Reading mutations in a minibinder against thymidylate kinase

The binder covers a mostly helical surface of thymidylate kinase from an unclassified Candidatus Melainabacteria, where hydrophobic side chains lie among polar and charged ones. All structures and changes in binding here come from computation, not measurement.

Target: MYFITFEGIDGSGKTTQIDLLKKHFSGRKDVIFTANPGETQLGKELRKILLHRNDLKLSEINEMFLFFTGIQDNYEKVILPAISQEKNVLCDRYYDSTIAYQGFGRRLDINKILKLVEVTALPEPNLTILFRIDFDVFLERAEKKASKDKIESSKSQFYKSVISGYDELAKIHKNRYVVLDGLRPIELLHKQVIEVLKDRLNIC

Starting binder: QDESRSLARLLSRDFQDFEAFLREFGGDDAEEDFDTFYEVVIDIFKKMGNDELFEDFKKNQERIRRRFRR

The two are predicted to dock like this:
């Protein structure tokens, strides 16, 4: 049984690939999909607050704690029980997202984020699949969705820092990271994901 | 493992070493940041009907307020 996480910046193709994996493993009882935030009852309430309560004007530290609360609740209620029953868990985002977005992107102290991981006893994944794109590709895809001319300088630096953060995590955790090119055609990338799961973990 | 640690549980019950972490993390605005965090989580537990966690978080919020005023 294995704990697998999927990471990538918005526009990287991650969601499409997870949807294809859900179809591929449809009907399998030994494979569980989950996501952060929003999977548990607590996670759904946290997601509503984080996405829709801009009136609360949450500090960056509060946003981080709320995201992490959701991750820990999902671990206790979904991930740990599934692993204990010898099921494989495919998890859309994990604490690596917190390090990339809050640590590198928002410039919160990464060592303190790592200490939070330690005291909550969140396990390291067996495998992390990172869907990677360059900032220029991210910008092009984001501008198609939102009409052009809306990417401010401060938002550009944030997303560049997130991409750089994922690159750093992949270097540090080379043994559990597999980096895939988010620009590849959808079906070829899907085949690559299936091959990685088969070759690394014997999950067919 | 029966001893898994949730952030919610650490913030409500198993507080000792985590309290030192909260002080170090929060900087100049620590009391306000954690007061806001506790208010949000307390409201969620109230909506969910989780009376045990609701009461634990209320107790812990008051404990945190007292410690920051020293």
């Amino acid at each position: 049984m294995y704990f697998i996480t999927f990471e990538g910046i918005d526009g990287s193709g991650k969601t499409t690939q997870i949807d294809l994996l859900k179809k591929h493993f449809s009907g399998r009882k030994d494979v569980i999909f989950t996501a952060n935030p929003g999977e548990t009852q607590l996670g759904k309430e946290l997601r509503k607050i984080l996405l829709h309560r801009n009136d609360l004007k949450l500090s960056e530290i509060n946003e981080m704690f709320l995201f992490f609360t959701g991750i820990q609740d999902n671990y206790e209620k979904v991930i740990l029980p599934a692993i204990s029953q010898e099921k494989n868990v495919l998890c859309d985002r994990y604490y690596d997202s917190t390090i990339a977005y809050q640590g590198f992107g928002r410039r919160l102290d990464i060592n303190k984020i790592l200490k939070l991981v330690e005291v909550t006893a969140l396990p390291e994944p067996n495998l992390t699949i990172l869907f990677r794109i360059d900032f220029d590709v991210f910008l092009e895809r984001a501008e198609k969705k939102a009409s052009k001319d809306k990417i401010e300088s401060s938002k550009s630096q944030f997303y560049k820092s997130v991409i750089s953060g994922y690159d750093e995590l992949a270097k540090i955790h080379k043994n559990r990271y597999v980096v895939l090119d988010g620009l590849r055609p959808i079906e070829l990338l899907h085949k690559q994901v299936i091959e990685v799961l088969k070759d690394r973990l014997n999950i067919c | 493992q029966d001893e898994s640690r949730s952030l919610a549980r650490l913030l409500s019950r198993d507080f000792q070493d985590f309290e030192a972490f909260l002080r170090e993390f929060g900087g100049d605005d620590a009391e306000e940041d954690f007061d806001t965090f506790y208010e949000v989580v307390i409201d969620i537990f109230k909506k969910m009907g989780n009376d045990e966690l609701f009461e634990d978080f209320k107790k812990n919020q008051e404990r945190i307020r007292r410690r920051f005023r020293r």

This 70-residue binder meets the target through its first two helices. Each mutant is made from, and compared with, the baseline, meaning the best design so far. Mutated positions always belong to the binder.

Say we engineer L to F at position 10, F to Y at 18 and F to W at 21. Gain, loss or no real change in predicted binding?

Prediction: Loss. In the baseline, these first-helix residues cover target F65, K112, K115, L116, V119 and T120. Enlarging all three may crowd the interface, but the mutant has no reliable pose to show this.

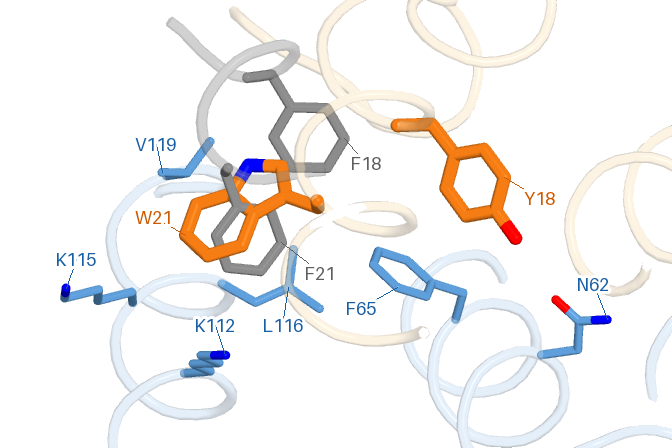
F to W at 21 and F to Y at 18 near target F65, L116 and V119, with old side chains gray, new ones orange and target residues blue. These views use one predicted model apiece and draw its polar contacts as dashes; only those that persist from model to model count as bonds in the text.

Are S to K at position 6, F to Y at 18 and F to L at 25 together expected to enhance or reduce affinity?

Prediction: Strongly reducing. Binder S6 originally touches target Q72, F18 touches V119, and F25 rests on I61, M64 and K112. Losing the ring at 25 may cost packing, though the new pose is too uncertain to say.

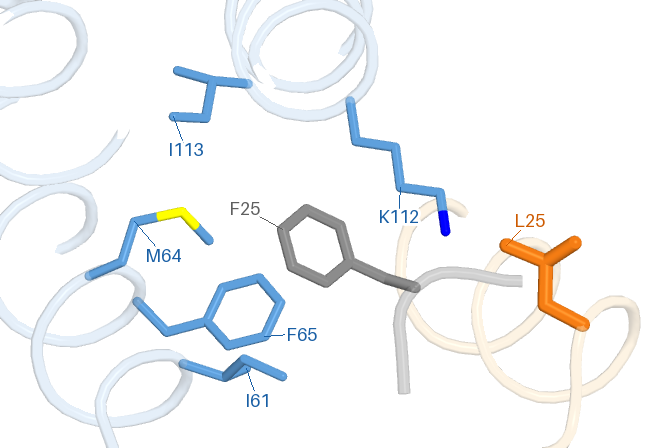
F to L at 25, overlaid on the baseline pose, near target I61, M64 and K112.

How do L to V at position 22, E to Q at 24 and I to L at 44 change predicted affinity?

Prediction: They probably lower it. Beforehand, binder L22 meets target F65, E24 meets K112, and I44 nestles among L42, E45, L46 and I49. The mutations look conservative, yet no dependable pose emerges and the cause stays open.

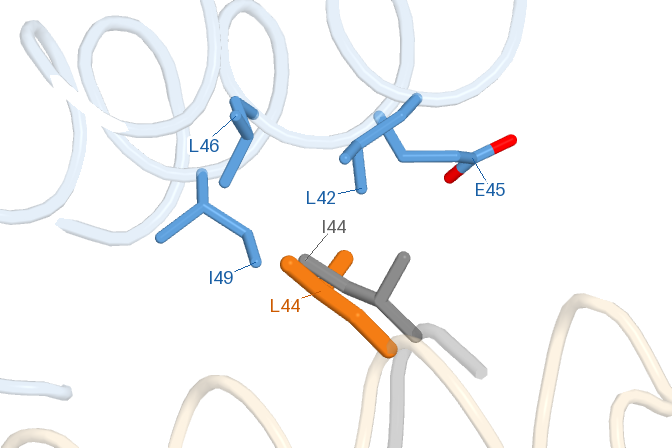
I to L at 44 near target L42, E45, L46 and I49.

Does F to V at position 37 improve predicted binding?

Prediction: No, a large regression. This second-helix ring lies against target F65 and L66, and the mutant cannot be placed with confidence. The baseline appears to depend on hydrophobic contact that the smaller valine cannot supply.

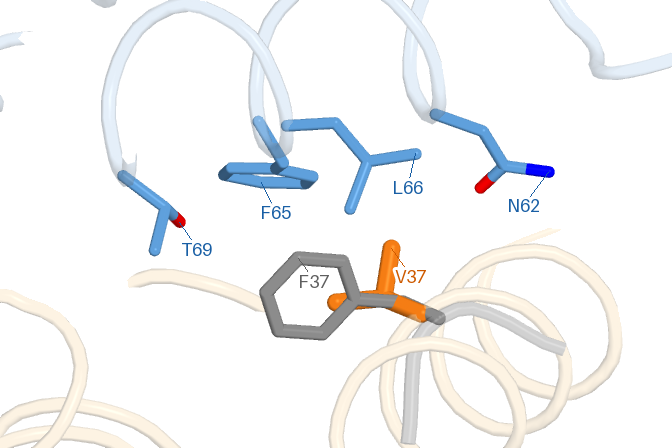
F to V at 37 near target F65 and L66.

Should V to F at position 41 be avoided?

Prediction: Not necessarily; it is neutral, and the baseline stays. Valine only grazes target L66, whereas phenylalanine reaches L42, L46, L66 and T69. However, binder F37 loses target L66 and binder R9 loses its salt bridge to target E76, perhaps cancelling the benefit.

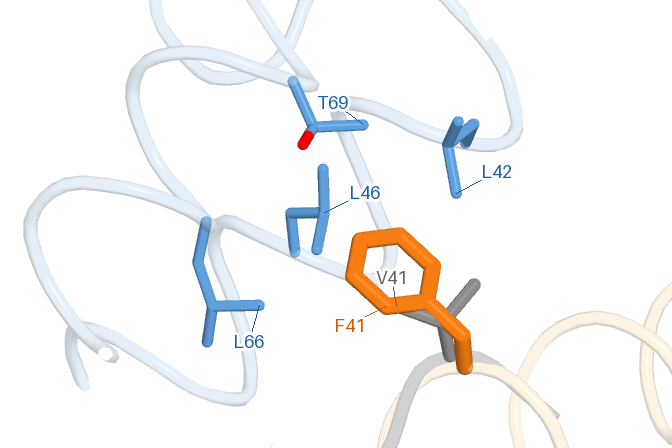
V to F at 41 near target L42, L46, L66 and T69.

Suppose we introduce D to M at position 14, F to Y at 25 and M to L at 48. Gain, loss or no real change in predicted binding?

Prediction: A large gain, and this mutant becomes the baseline. Binder D14 has no lasting contact, but M14 lies against target F68, T69 and Q72, plausibly because a flexible nonpolar chain suits that patch. Position 25 trades target I61, M64 and K112 for K115, while position 48 adds E45 to Q41 and L42. The whole pose shifts, and the credit cannot be divided.

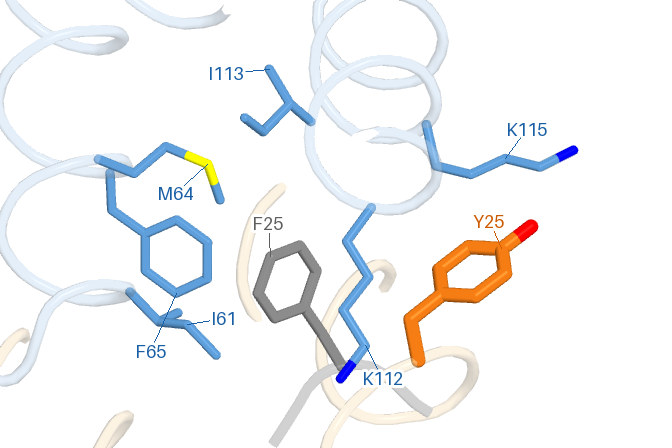
F to Y at 25 near target I61, M64, K112 and K115.

Is L to F at position 10 expected to enhance or reduce affinity?

Prediction: Enhancing, so it is carried forward. In the shifted pose, leucine touches target Q72 and D73; phenylalanine keeps both and adds L42, T69 and E76. The broad ring likely fills this site better. Its earlier appearance in a losing mutant involved other mutations and another baseline.

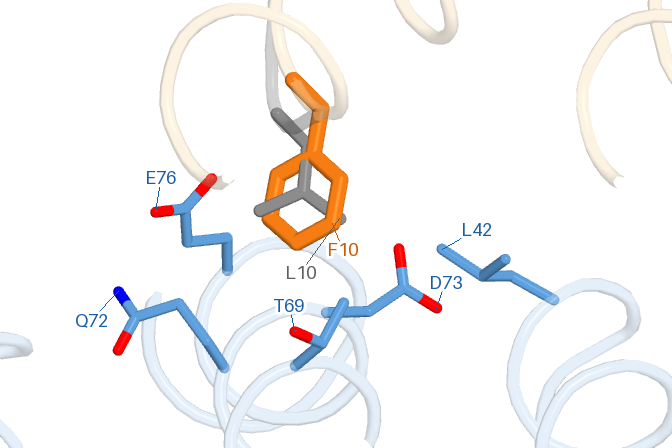
L to F at 10 near target L42, T69, Q72, D73 and E76.

What do Q to S at position 1, D to N at 33 and E to R at 62 do to predicted affinity?

Prediction: They probably lower it sharply. Binder positions 1 and 62 stay clear of the target. Binder N33 keeps the hydrogen bonds to target S59 and N62 and adds contact with I61. These contacts do not explain the drop.

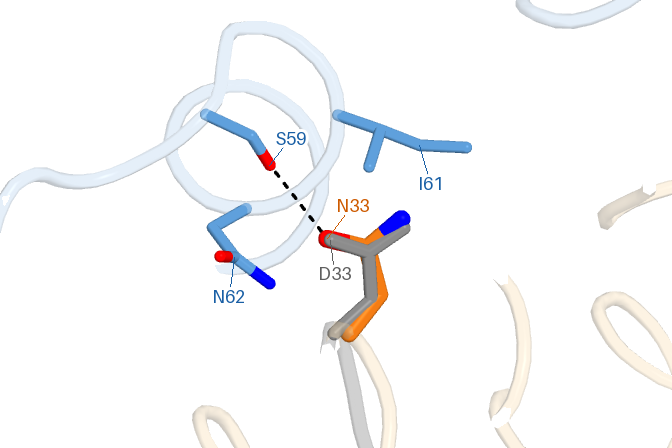
D to N at 33 near target S59, I61 and N62.

Does combining D to I at position 17, D to N at 33, K to A at 47 and Q to L at 61 improve predicted binding?

Prediction: Yes, an improvement, and all four join the baseline. Binder I17 settles against target F65, which aspartate only brushes. Binder A47 still touches target E45, giving up lysine's salt bridge there but also its like-charge approach to R53. Binder N33 preserves both hydrogen bonds, and binder L61 makes no steady contact. Better nonpolar packing and less repulsion may both contribute.

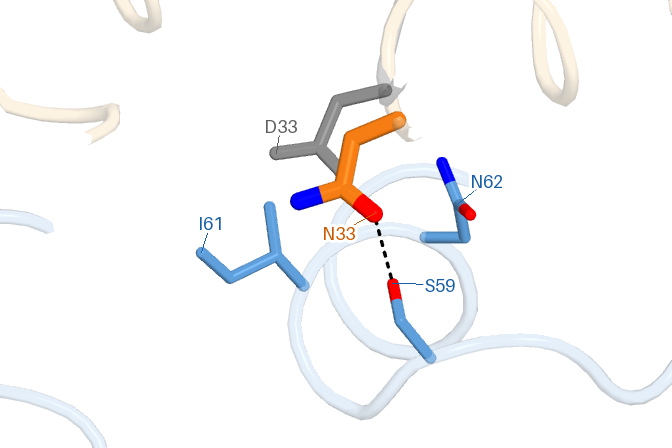
D to N at 33 beside target S59, I61 and N62.

Should the combination of S to A at position 4, F to Y at 18 and N to M at 50 be avoided?

Prediction: Yes, binding drops. Binder positions 4 and 50 remain off the interface. Binder F18 rests on target I61 and F65; Y18 leaves I61, touches L116 and hydrogen-bonds to F65 and T69. Those bonds may not repay burying a hydroxyl, though the other mutations could be responsible.

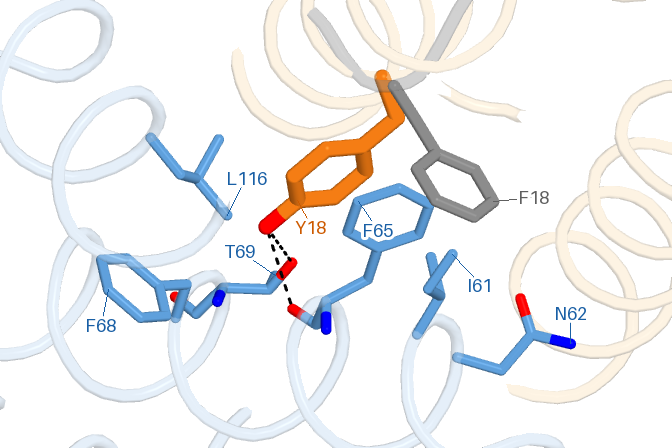
F to Y at 18 near target I61, F65, T69 and L116.

Say we engineer F to V at position 37 into the present baseline. Gain, loss or no real change in predicted binding?

Prediction: No real change, so phenylalanine stays. Valine keeps target F65 and swaps L66 for N62. The same mutation costs the starting design heavily, which suggests that the interface now depends less on this one ring.

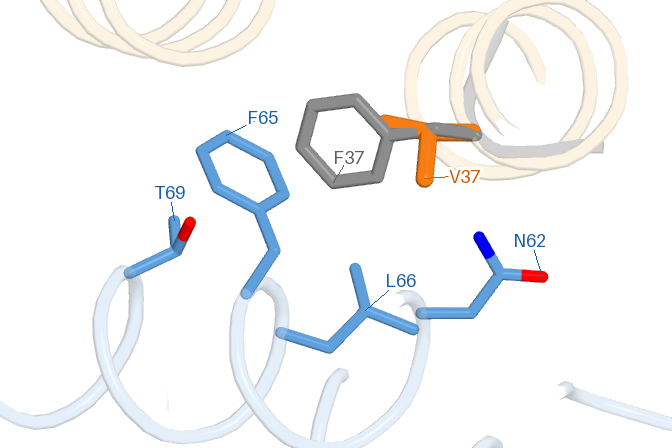
F to V at 37 near target N62, F65 and L66.

Are F to Y at position 21, F to A at 37, V to A at 40 and L to M at 48 together expected to enhance or reduce affinity?

Prediction: Reducing. Binder Y21 retains target M64, K112 and L116, and M48 retains Q41, L42 and E45. Both alanines lose target L66, so uncovering that leucine is a plausible cause, though not an isolated one.

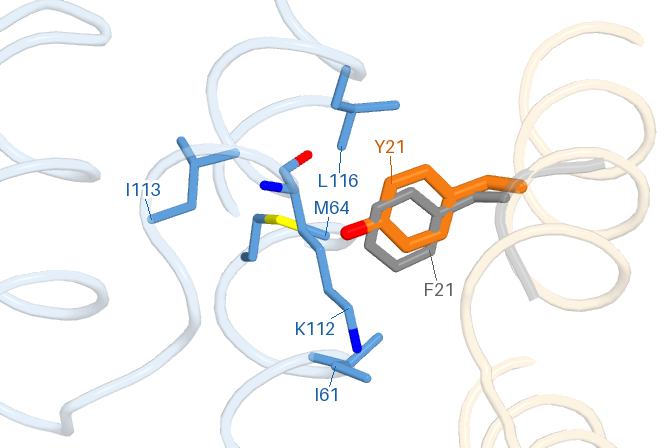
F to Y at 21 near target M64, K112 and L116.

How do L to I at position 11, F to S at 21 and L to F at 48 change predicted affinity?

Prediction: They probably lower it greatly. In the baseline, binder L11 skims target L42, F21 covers M64, K112 and L116, and L48 meets Q41, L42 and E45. A small polar serine seems a poor substitute for the ring, but without a trustworthy pose that remains a guess.

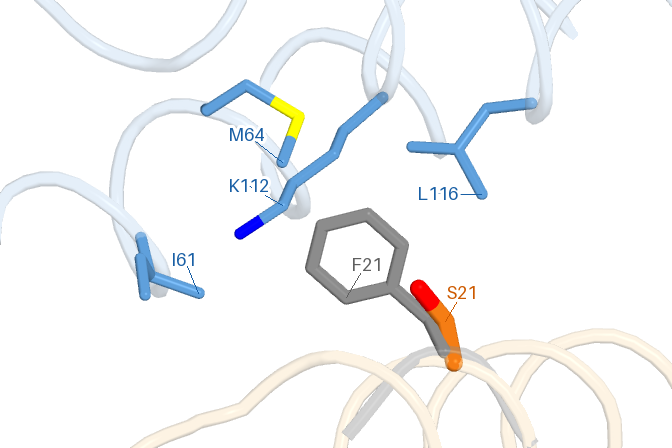
F to S at 21, overlaid on the baseline pose, near target M64, K112 and L116.

Does the mutant with F to M at position 15, F to Y at 18 and V to I at 40 improve predicted binding?

Prediction: No; binding is neither better nor worse, and the baseline stands. Binder position 15 has no stable contact either way, and I40 touches target I49 and L66 as valine does. Binder Y18 keeps target I61 and F65 and hydrogen-bonds to N62, so tyrosine can be accommodated. Binder D43 loses its salt bridge to target R53, possibly offsetting any benefit.

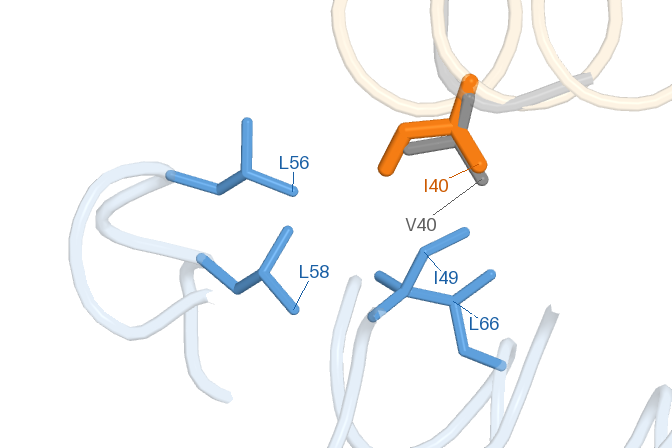
V to I at 40 near target I49 and L66.

Should the combination of F to A at position 21, L to A at 22, F to M at 37 and D to L at 43 be avoided?

Prediction: Yes, binding drops steeply. Binder A21 gives up target M64 and K112 and hardly reaches L116, while A22 loses a faint contact with I61. Binder M37 keeps target F65 and L66 and adds N62; L43 exchanges the R53 salt bridge for contact with L56. The missing ring and salt bridge are the likeliest costs.

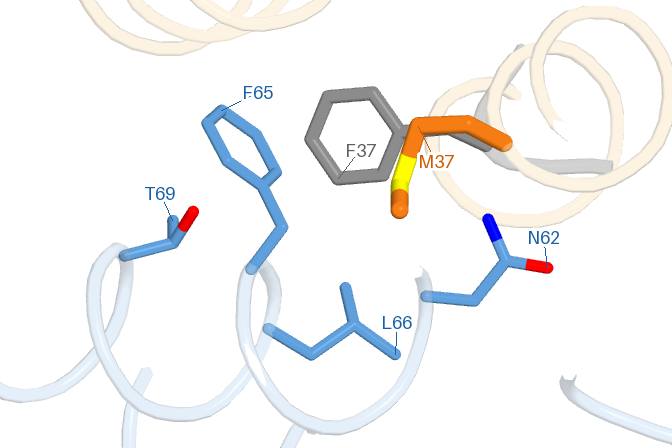
F to M at 37 near target N62, F65 and L66.

Suppose we introduce N to Y at position 33. Gain, loss or no real change in predicted binding?

Prediction: No real change, and asparagine stays. Tyrosine replaces the hydrogen bond to target S59 with packing against S59 and I61, apparently an even trade. The backbone hydrogen bond with target N62 survives.

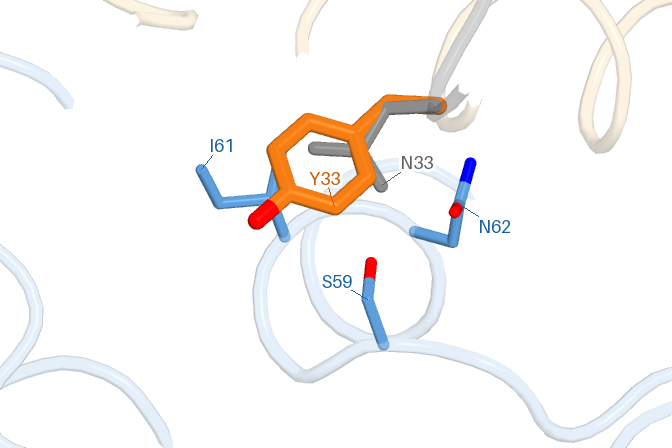
N to Y at 33 near target S59, I61 and N62.

Is R to Y at position 13 expected to enhance or reduce affinity?

Prediction: Neither, so arginine stays. Its salt bridge to target E76 gives way to glancing contacts with V119 and T120. Binder L11 and I17 pick up target L42 and T120 respectively, which may compensate.

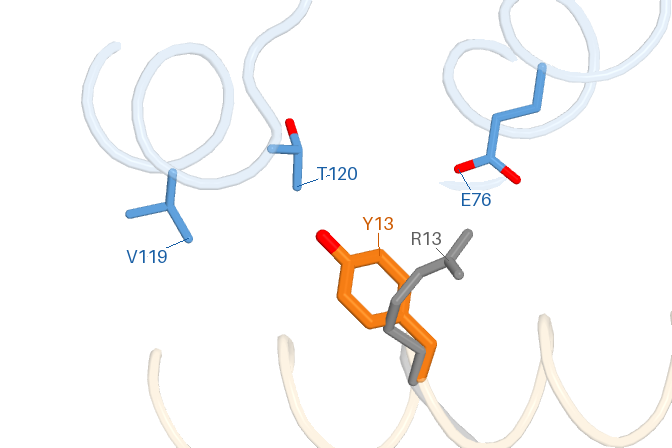
R to Y at 13 near target E76, V119 and T120.

The best design overall carries F10, M14, I17, Y25, N33, A47, L48 and L61. It is predicted to bind far better than the starting design, with a confidently modelled interface.

Final binder: QDESRSLARFLSRMFQIFEAFLREYGGDDAEENFDTFYEVVIDIFKALGNDELFEDFKKNLERIRRRFRR

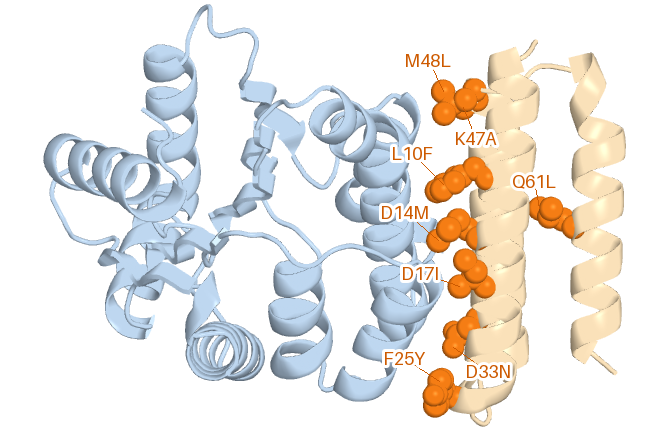
The final complex, with the target pale blue, the binder pale orange and side chains that differ from the start as orange spheres.

For this target, the predictions favor broad hydrophobic coverage. Target F65 is the hub, contacted by binder M14, I17, F18 and F37. The first helix does best with phenylalanine at 10, the only individually demonstrated predicted gain, and with nonpolar chains at 14 and 17. They also favor keeping binder F21 over target M64, K112 and L116, since every mutant replacing it loses ground, although always alongside other mutations.

On the second helix, the predictions favor nonpolar side chains at 37, 40, 44 and 48, covering target L42, L46, I49 and L66. Polar contacts appear more negotiable: binder positions 13 and 33 each accept tyrosine at little predicted cost. The predictions argue against a small residue at 21, against shrinking 37 and 40 together, and against assuming that extra contacts or hydrogen bonds guarantee a gain.